# Mutating a nanobody against a Phnomibacter nucleotidyltransferase

The target is a nucleotidyltransferase from Phnomibacter.

Target sequence: MHPIIDNNKKAIIELCKQHGIASLCVFGSVLRNDFGPESDVDFLVSYVPDQSQLEKFDAFLSLKNNLEHLLKRDVDLLDAESIDNKYLRFFINQEKQLLYGEA

Starting nanobody, numbered sequentially along the chain: EVQLQASGGGFVQPGGSLRLSCAASGATLSKYIIGWFRQAPGKEREFVSAIYIGRFANHYYADSVKGRFTISRDNSKNTVYLQMNSLRAEDTATYYCAWIKVSPDFSKTIYWGQGTQVTVSS

Co-folded model of the target and the binder:
Amino acid sequence: MHPIIDNNKKAIIELCKQHGIASLCVFGSVLRNDFGPESDVDFLVSYVPDQSQLEKFDAFLSLKNNLEHLLKRDVDLLDAESIDNKYLRFFINQEKQLLYGEA
Amino acid sequence: EVQLQASGGGFVQPGGSLRLSCAASGATLSKYIIGWFRQAPGKEREFVSAIYIGRFANHYYADSVKGRFTISRDNSKNTVYLQMNSLRAEDTATYYCAWIKVSPDFSKTIYWGQGTQVTVSS
């Protein structure tokens, strides 16, 4: 796992607990050799059951901002429930790595 | 400075459709969160839908509109849309679009557009 993740893993997990996150995975360039100083960090997120959409939206805003502050770069959070492109879902599922919770 | 123009409201019968538009000027929509909110007379403004515009689009919908409303964007026109289908009397409200920015100190800044009236009546 890239050091940006490994060095911050404990803090990332704590943010997940604070935001009602059921699972968090990394994917994209952070898992590959083409990750550079300008690369975004991509996360796949799912939320615990029984949260309203407003609660999920507030958690998304807060988690994204907190992760960007922690990692000092842009973060893309992709809500697993928002994926409506089956090819994108397949691609992410092939490469993703679990950080928190159960996949 | 960011300016938001909401439009597309009107009168429609139950079961009908409308498409609202939120056009932004003064900034690009990339890396911004655009939300739709509504306010019926005597009620507080409530969340309807939001879209995060990045490499991936995240969509959020209030439970009361999920399955009936679809939020989308047109990057070439710097515009976000709310397609409202299967409209009901309880959807009657003034609809507002908002640009939502979260500062590094976790405060939210909400820039409101002008409201557009949606009325669903027989």

All structures here are predicted, and effects on binding are judged from those models rather than measured.

## I33L + Y52R + G54P

In the predictions, I33L + Y52R + G54P appears to compromise binding. In the starting binder, I33 in CDR1 rests on target F57 and L61. In CDR2, Y52 lies against target F60 and K64 and hydrogen-bonds to D76, which the binder's G54 only grazes. The mutant cannot be placed reliably, so there are no new contacts to read. An arginine near target K64 or a proline restricting the loop could be responsible, but the effects cannot be separated. The starting design remains the baseline.

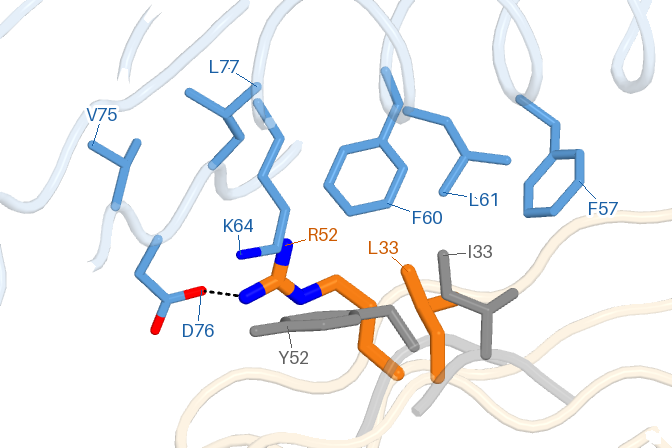
Y52R and I33L near target F57, F60, L61, K64 and D76, with old side chains in gray, new ones in orange and target residues in blue. Only one of the repeated predictions is pictured each time, with dashes for its possible hydrogen bonds; the text follows the consensus of the predictions, so the two can differ.

## Y52D + N58G + F106S

Introducing Y52D + N58G + F106S decreases the binder's predicted affinity. Besides the Y52 ring, this removes the N58 amide in CDR2, which hydrogen-bonds to the target backbone at L77 and D79, and the F106 ring in CDR3, which leans on target N65 and N66. No dependable model of the complex emerges. Stripping so much side chain at once plausibly leaves too little to hold the binder in place.

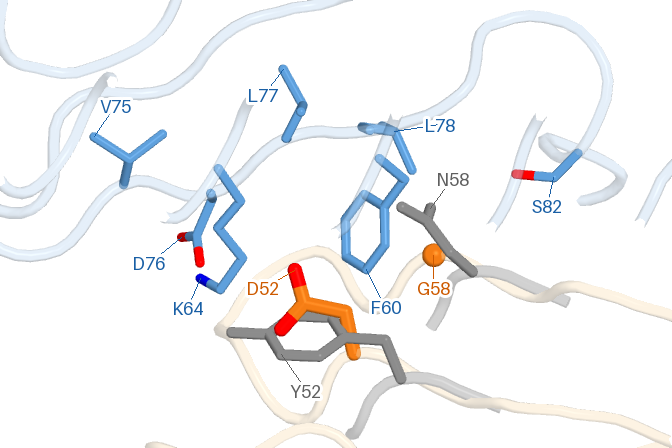
Y52D and N58G beside target F60, K64, D76, L77 and L78.

## F56Y + F106Q + K108R

F56Y + F106Q + K108R in the binder is expected to raise affinity for the target. Y56 in CDR2 keeps the phenylalanine's contacts with target F27, L78 and L88. Q106 still touches target N65 and now hydrogen-bonds to S62 and N66, as suits an amide on a polar stretch of helix. R108 in CDR3 preserves the lysine's salt bridge to target D58 and adds packing against D58 and L61. The new contacts are in CDR3, although no single mutation can take the credit. This mutant becomes the baseline.

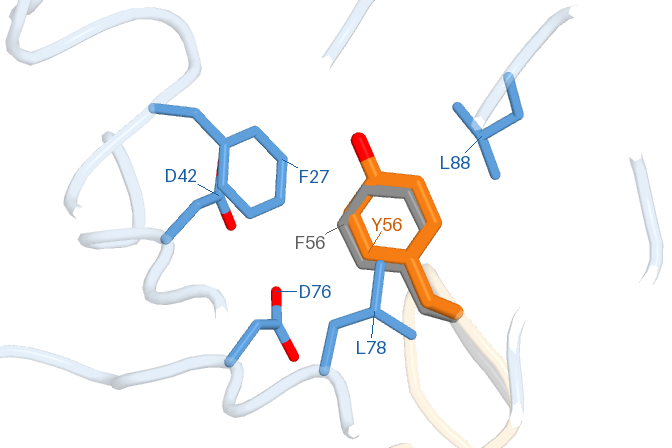
F56Y among target F27, D42, D76, L78 and L88.

## R55K

The R55K mutant is predicted to bind about as well as the baseline. Lysine at this CDR2 position keeps the salt bridge to target D42 and also touches D76. Elsewhere, binder Y56 and H59 gain packing, while Y52 loses its hydrogen bond to target D76 and V102 loses contact with target N65. Either positive side chain seems to suit this acidic patch, and R55 stays.

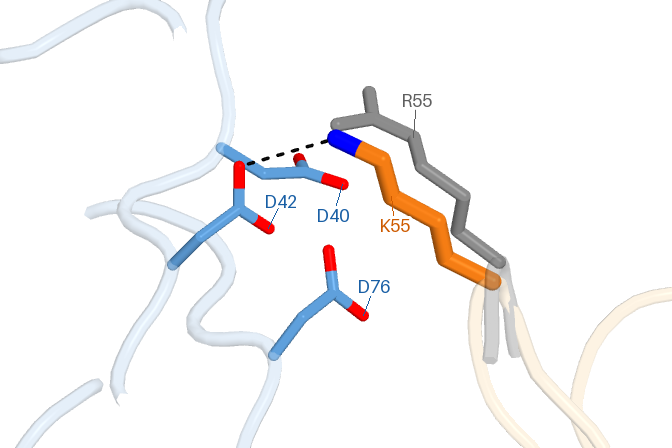
R55K facing target D40, D42 and D76.

## I33T + Y52F + Y56L

As modelled, I33T + Y52F + Y56L appears to be neutral. Where I33 reaches target F57, F60 and L61, threonine reaches only F57. F52 keeps the ring contacts but cannot hydrogen-bond to target D76, and L56 holds target L78 while letting go of F27 and L88. New salt bridges from binder K31 and R55 to target D76 may offset the thinner packing. None of these mutations is carried forward.

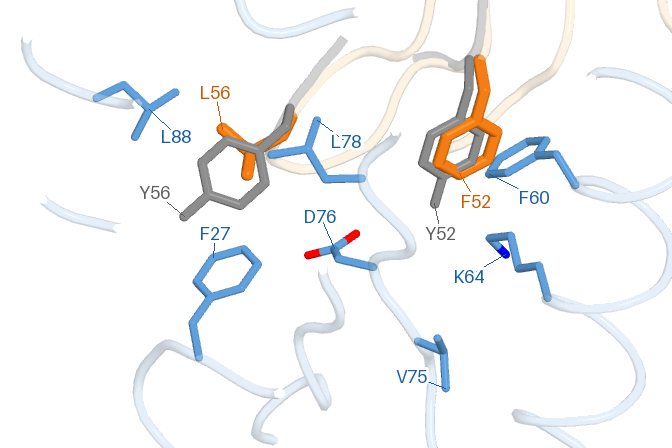
Y56L and Y52F with target F27, F60, K64, D76, L78 and L88.

## Y52F

Introducing Y52F alone lowers the computed affinity. The mutation deletes only the hydroxyl that bonds to target D76, yet the binder's placement becomes uncertain. It is tempting to blame that bond, but R55K and the preceding triple mutant both lose it at no evident cost. The contacts do not explain the difference, and the effect of Y52F seems to depend on its neighbours.

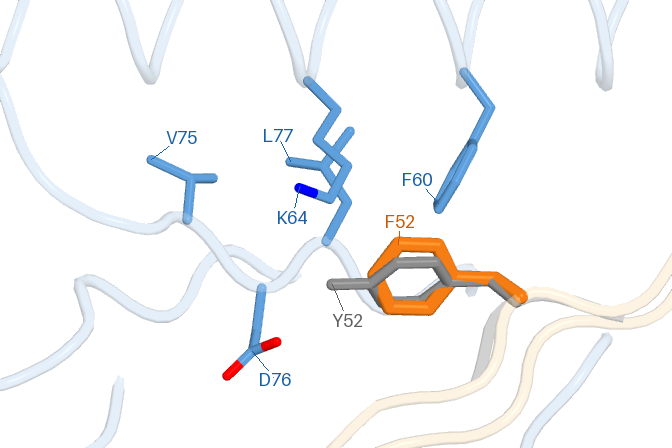
Y52F next to target F60, K64 and D76.

## I33L + R55F + N58K

I33L + R55F + N58K is expected to lower affinity sharply. With no trustworthy structure for the mutant, we can reason only from the old contacts. F55 cannot form the salt bridge to target D42, K58 lacks the short amide that meets the backbone of target L77 and D79, and L33 presents a different shape to target F57, F60 and L61. Any of these could contribute.

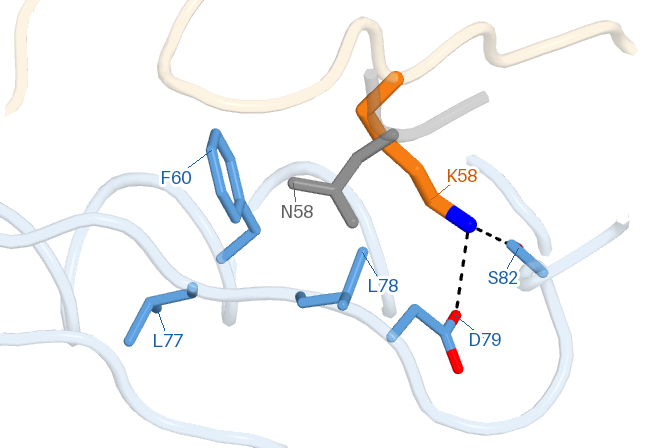
N58K alongside target F60, L77, L78, D79 and S82.

## Y52D + G54H + Y56V

The Y52D + G54H + Y56V mutant is likely, by prediction, to bind about as well as the baseline. D52 retains only the contact with target F60, and V56 only that with target L78. Binder K31, H59 and Q106 also shed contacts. However, H54 now hydrogen-bonds to target D76, the partner Y52 gives up. That may compensate in part, though it hardly explains why so many losses are tolerated. The baseline is unchanged.

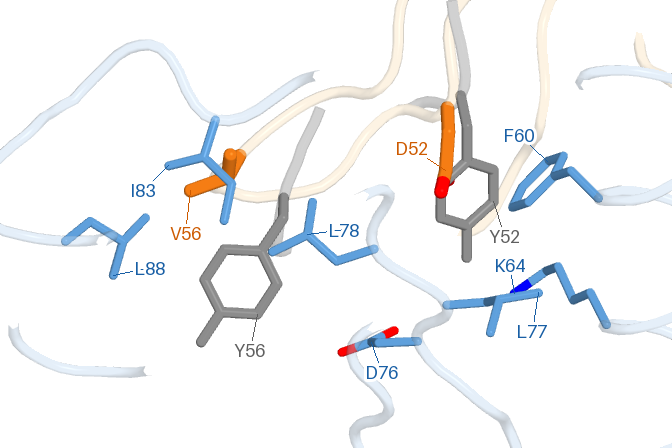
Y56V and Y52D near target F60, K64, D76, L78 and L88.

## R108Y

In the calculations, R108Y appears to compromise binding severely. R108 lies against target D58 and L61 and pairs its charge with D58. The tyrosine mutant finds no convincing position on the target. Since lysine and arginine both make the salt bridge, the likely lesson is that this site needs a positive charge, though a poor fit of the rigid ring could also matter.

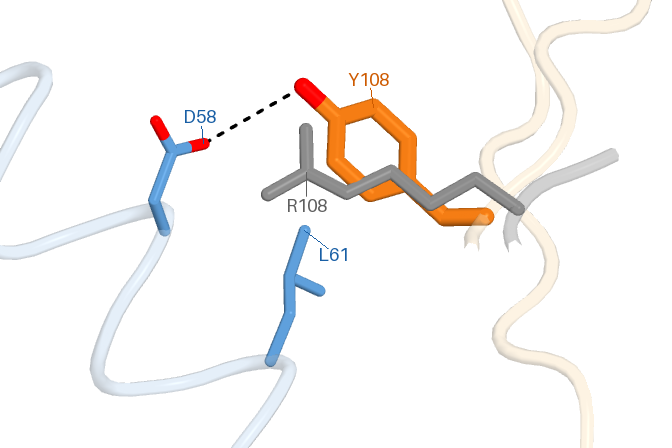
R108Y beside target D58 and L61.

## V102R

Introducing V102R leaves predicted affinity essentially unchanged. This CDR3 valine touches target L61 and N65. Arginine keeps both contacts and extends to S62, while binder Q106 loses its packing on target N65. The aliphatic stem of arginine can probably stand in for valine, and its charge finds no salt bridge. V102 is retained.

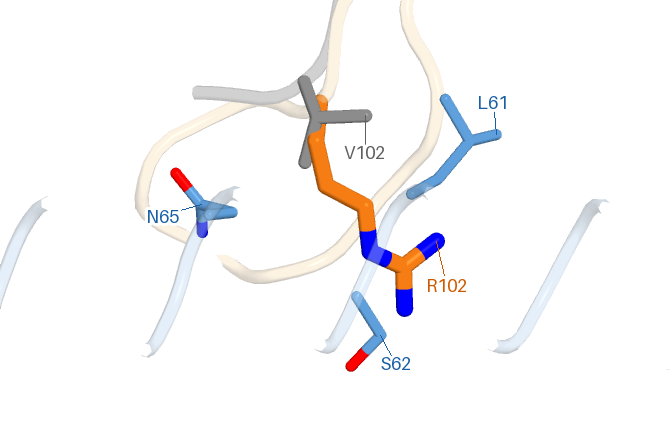
V102R against target L61, S62 and N65.

## I33P

I33P in the binder is expected to raise affinity greatly. Proline keeps the contacts with target F57 and L61 and gives up F60, and the surrounding interface adjusts. Binder F47 gains packing on target Q53, Y56 gains packing on target D76, and R55 makes a backbone hydrogen bond with that aspartate. Meanwhile, K31 loses its salt bridges to target D40 and D74, and Y52 its bond to D76.

These exchanges do not obviously add up to a large gain. One possibility is that proline, which restricts the backbone while remaining nonpolar, holds CDR1 in a shape that seats the binder better. This mutant is the new baseline.

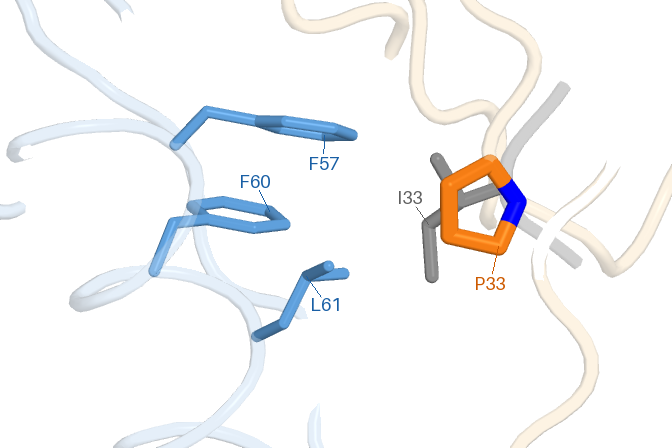
I33P opposite target F57, F60 and L61.

## N58L + I100Q + V102D

The N58L + I100Q + V102D mutant is predicted to bind far less avidly than the baseline. L58 still touches target L78 but loses F60 and the hydrogen bonds to the L77 and D79 backbone. In CDR3, Q100 leaves target F57 to bond with the backbone of target D58 and L61, and D102 bonds to target N65, which the valine only brushes. Binder H59 also loses its backbone bond to target S82, and Y60 comes away from target K56 and F57. The new polar contacts seem a poor exchange for the hold on the target's strand and on F57, although no one mutation can be blamed.

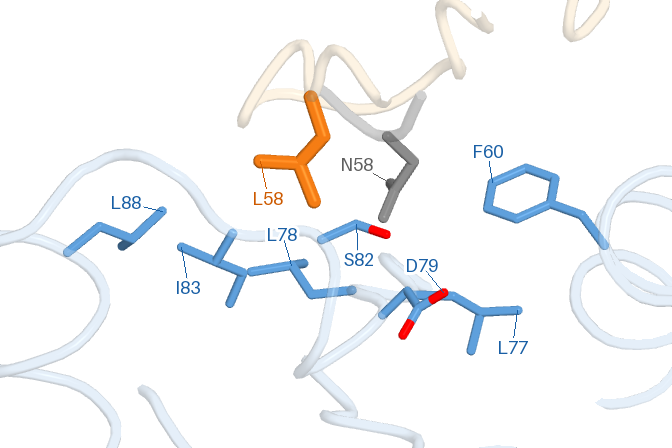
N58L near target F60, L77, L78, D79 and S82.

## Q106L

According to the models, Q106L appears to boost binding. In the current baseline, Q106 touches and hydrogen-bonds to target N65. Leucine sits elsewhere, against target H19, D58, A59 and S62, and binder Y52 gains contact with target L61. Covering this helical surface with a nonpolar side chain is plausibly worth more than a hydrogen bond that competes with water. Shape or context probably matters too, since the original F106, also nonpolar, lies on target N65 and N66 instead. L106 joins the baseline.

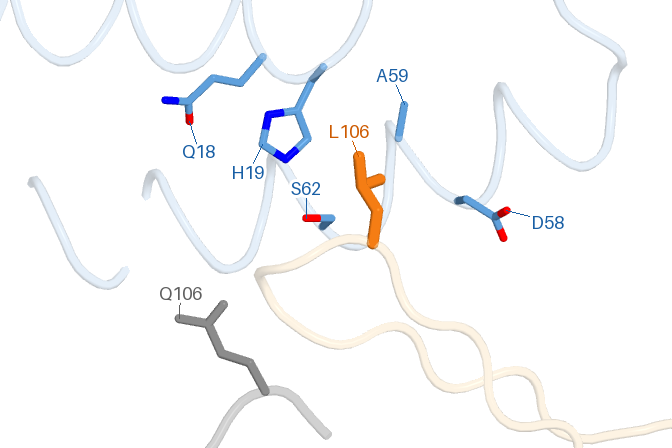
Q106L, with the old binder laid onto the new pose, near target Q18, H19, D58, A59 and S62.

## R55K with P33 and L106 in place

Introducing R55K into this baseline leaves computed affinity about where it is. R55 now forms its salt bridge with target D76. Lysine keeps the packing and backbone hydrogen bond there but pairs its charge with target D40 and D42. The acidic cluster seems to offer a flexible cation several comparable arrangements, and R55 again stays.

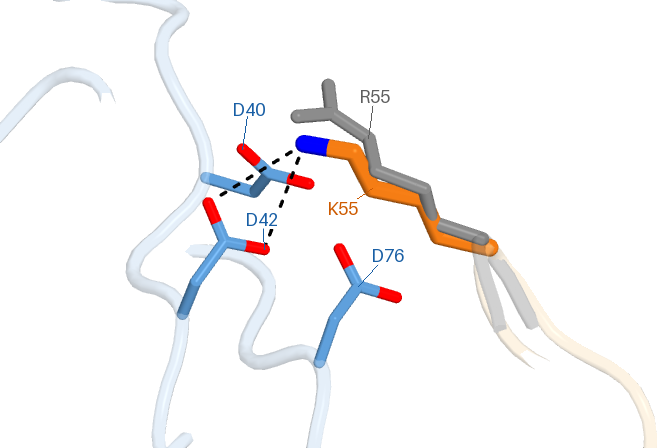
R55K among target D40, D42 and D76.

## A57R

A57R in the binder is expected to leave affinity intact. This CDR2 alanine makes only glancing contact with target L78 and S82, and the much longer arginine does no more. The side chain probably points away from the interface, and the mutation is not kept.

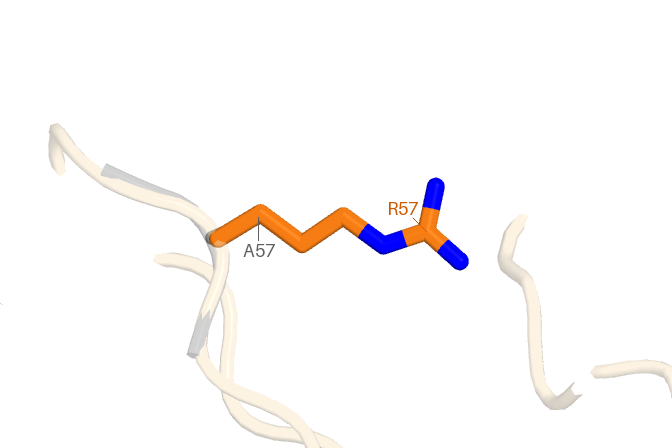
A57R, with no target residue close enough to be drawn.

## P104L

The P104L mutant is predicted to bind about as well as the baseline. Both residues make backbone hydrogen bonds from CDR3 to target S62 and N66. Leucine adds packing on target N65 and N66, but these polar residues may offer a hydrophobic side chain little reward. P104 is retained.

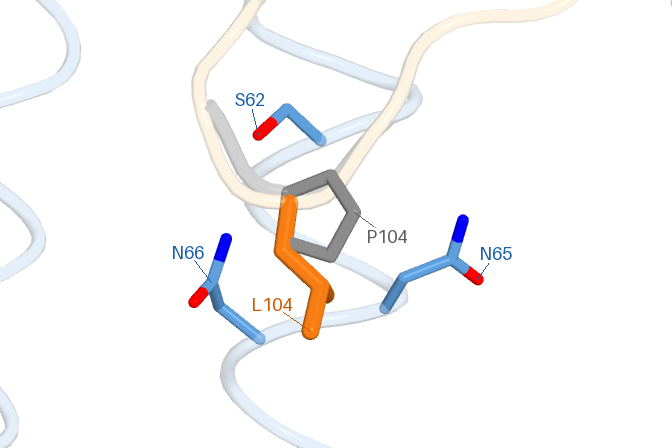
P104L beside target S62, N65 and N66.

## I33P + F56Y + F106L + K108R

The best design overall carries these four mutations, with position 106 reaching leucine by way of glutamine. It is predicted to bind far better than the starting nanobody, and its interface is modelled with confidence.

Final sequence: EVQLQASGGGFVQPGGSLRLSCAASGATLSKYPIGWFRQAPGKEREFVSAIYIGRYANHYYADSVKGRFTISRDNSKNTVYLQMNSLRAEDTATYYCAWIKVSPDLSRTIYWGQGTQVTVSS

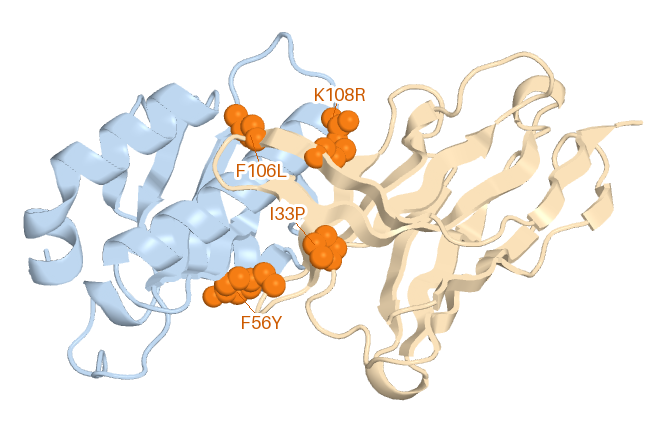
The final complex, with the target in pale blue, the binder in pale orange and the side chains that differ from the start as orange spheres.

The predictions favor nonpolar cover for the target's helical face at L54, F57, F60 and L61. Binder P33, A50, Y52, I100 and V102 supply it, with help from framework F37, F47 and Y60. The clearest individual gains come from proline at binder position 33 and leucine at 106, which reaches toward target H19 and A59. Nearby, position 108 is best kept positively charged to pair with target D58.

Along the target's strand, the models favor asparagine at binder position 58 to bond with the backbone of L77 and D79. Every mutant replacing it fares worse, though always with other mutations present. Arginine or lysine at 55 suits the target's D40, D42 and D76. Tyrosine is the safest choice at 52, where replacements are tolerated only in some combinations, while 56 keeps contact with target L78 through either an aromatic ring or a smaller hydrophobic side chain.

The predictions argue against tyrosine at binder position 108, Y52F on its own, and combinations that sacrifice the N58 amide or trade packing on target F57 for polar contacts. The larger side chains tried at 57, 102 and 104 bring no predicted benefit.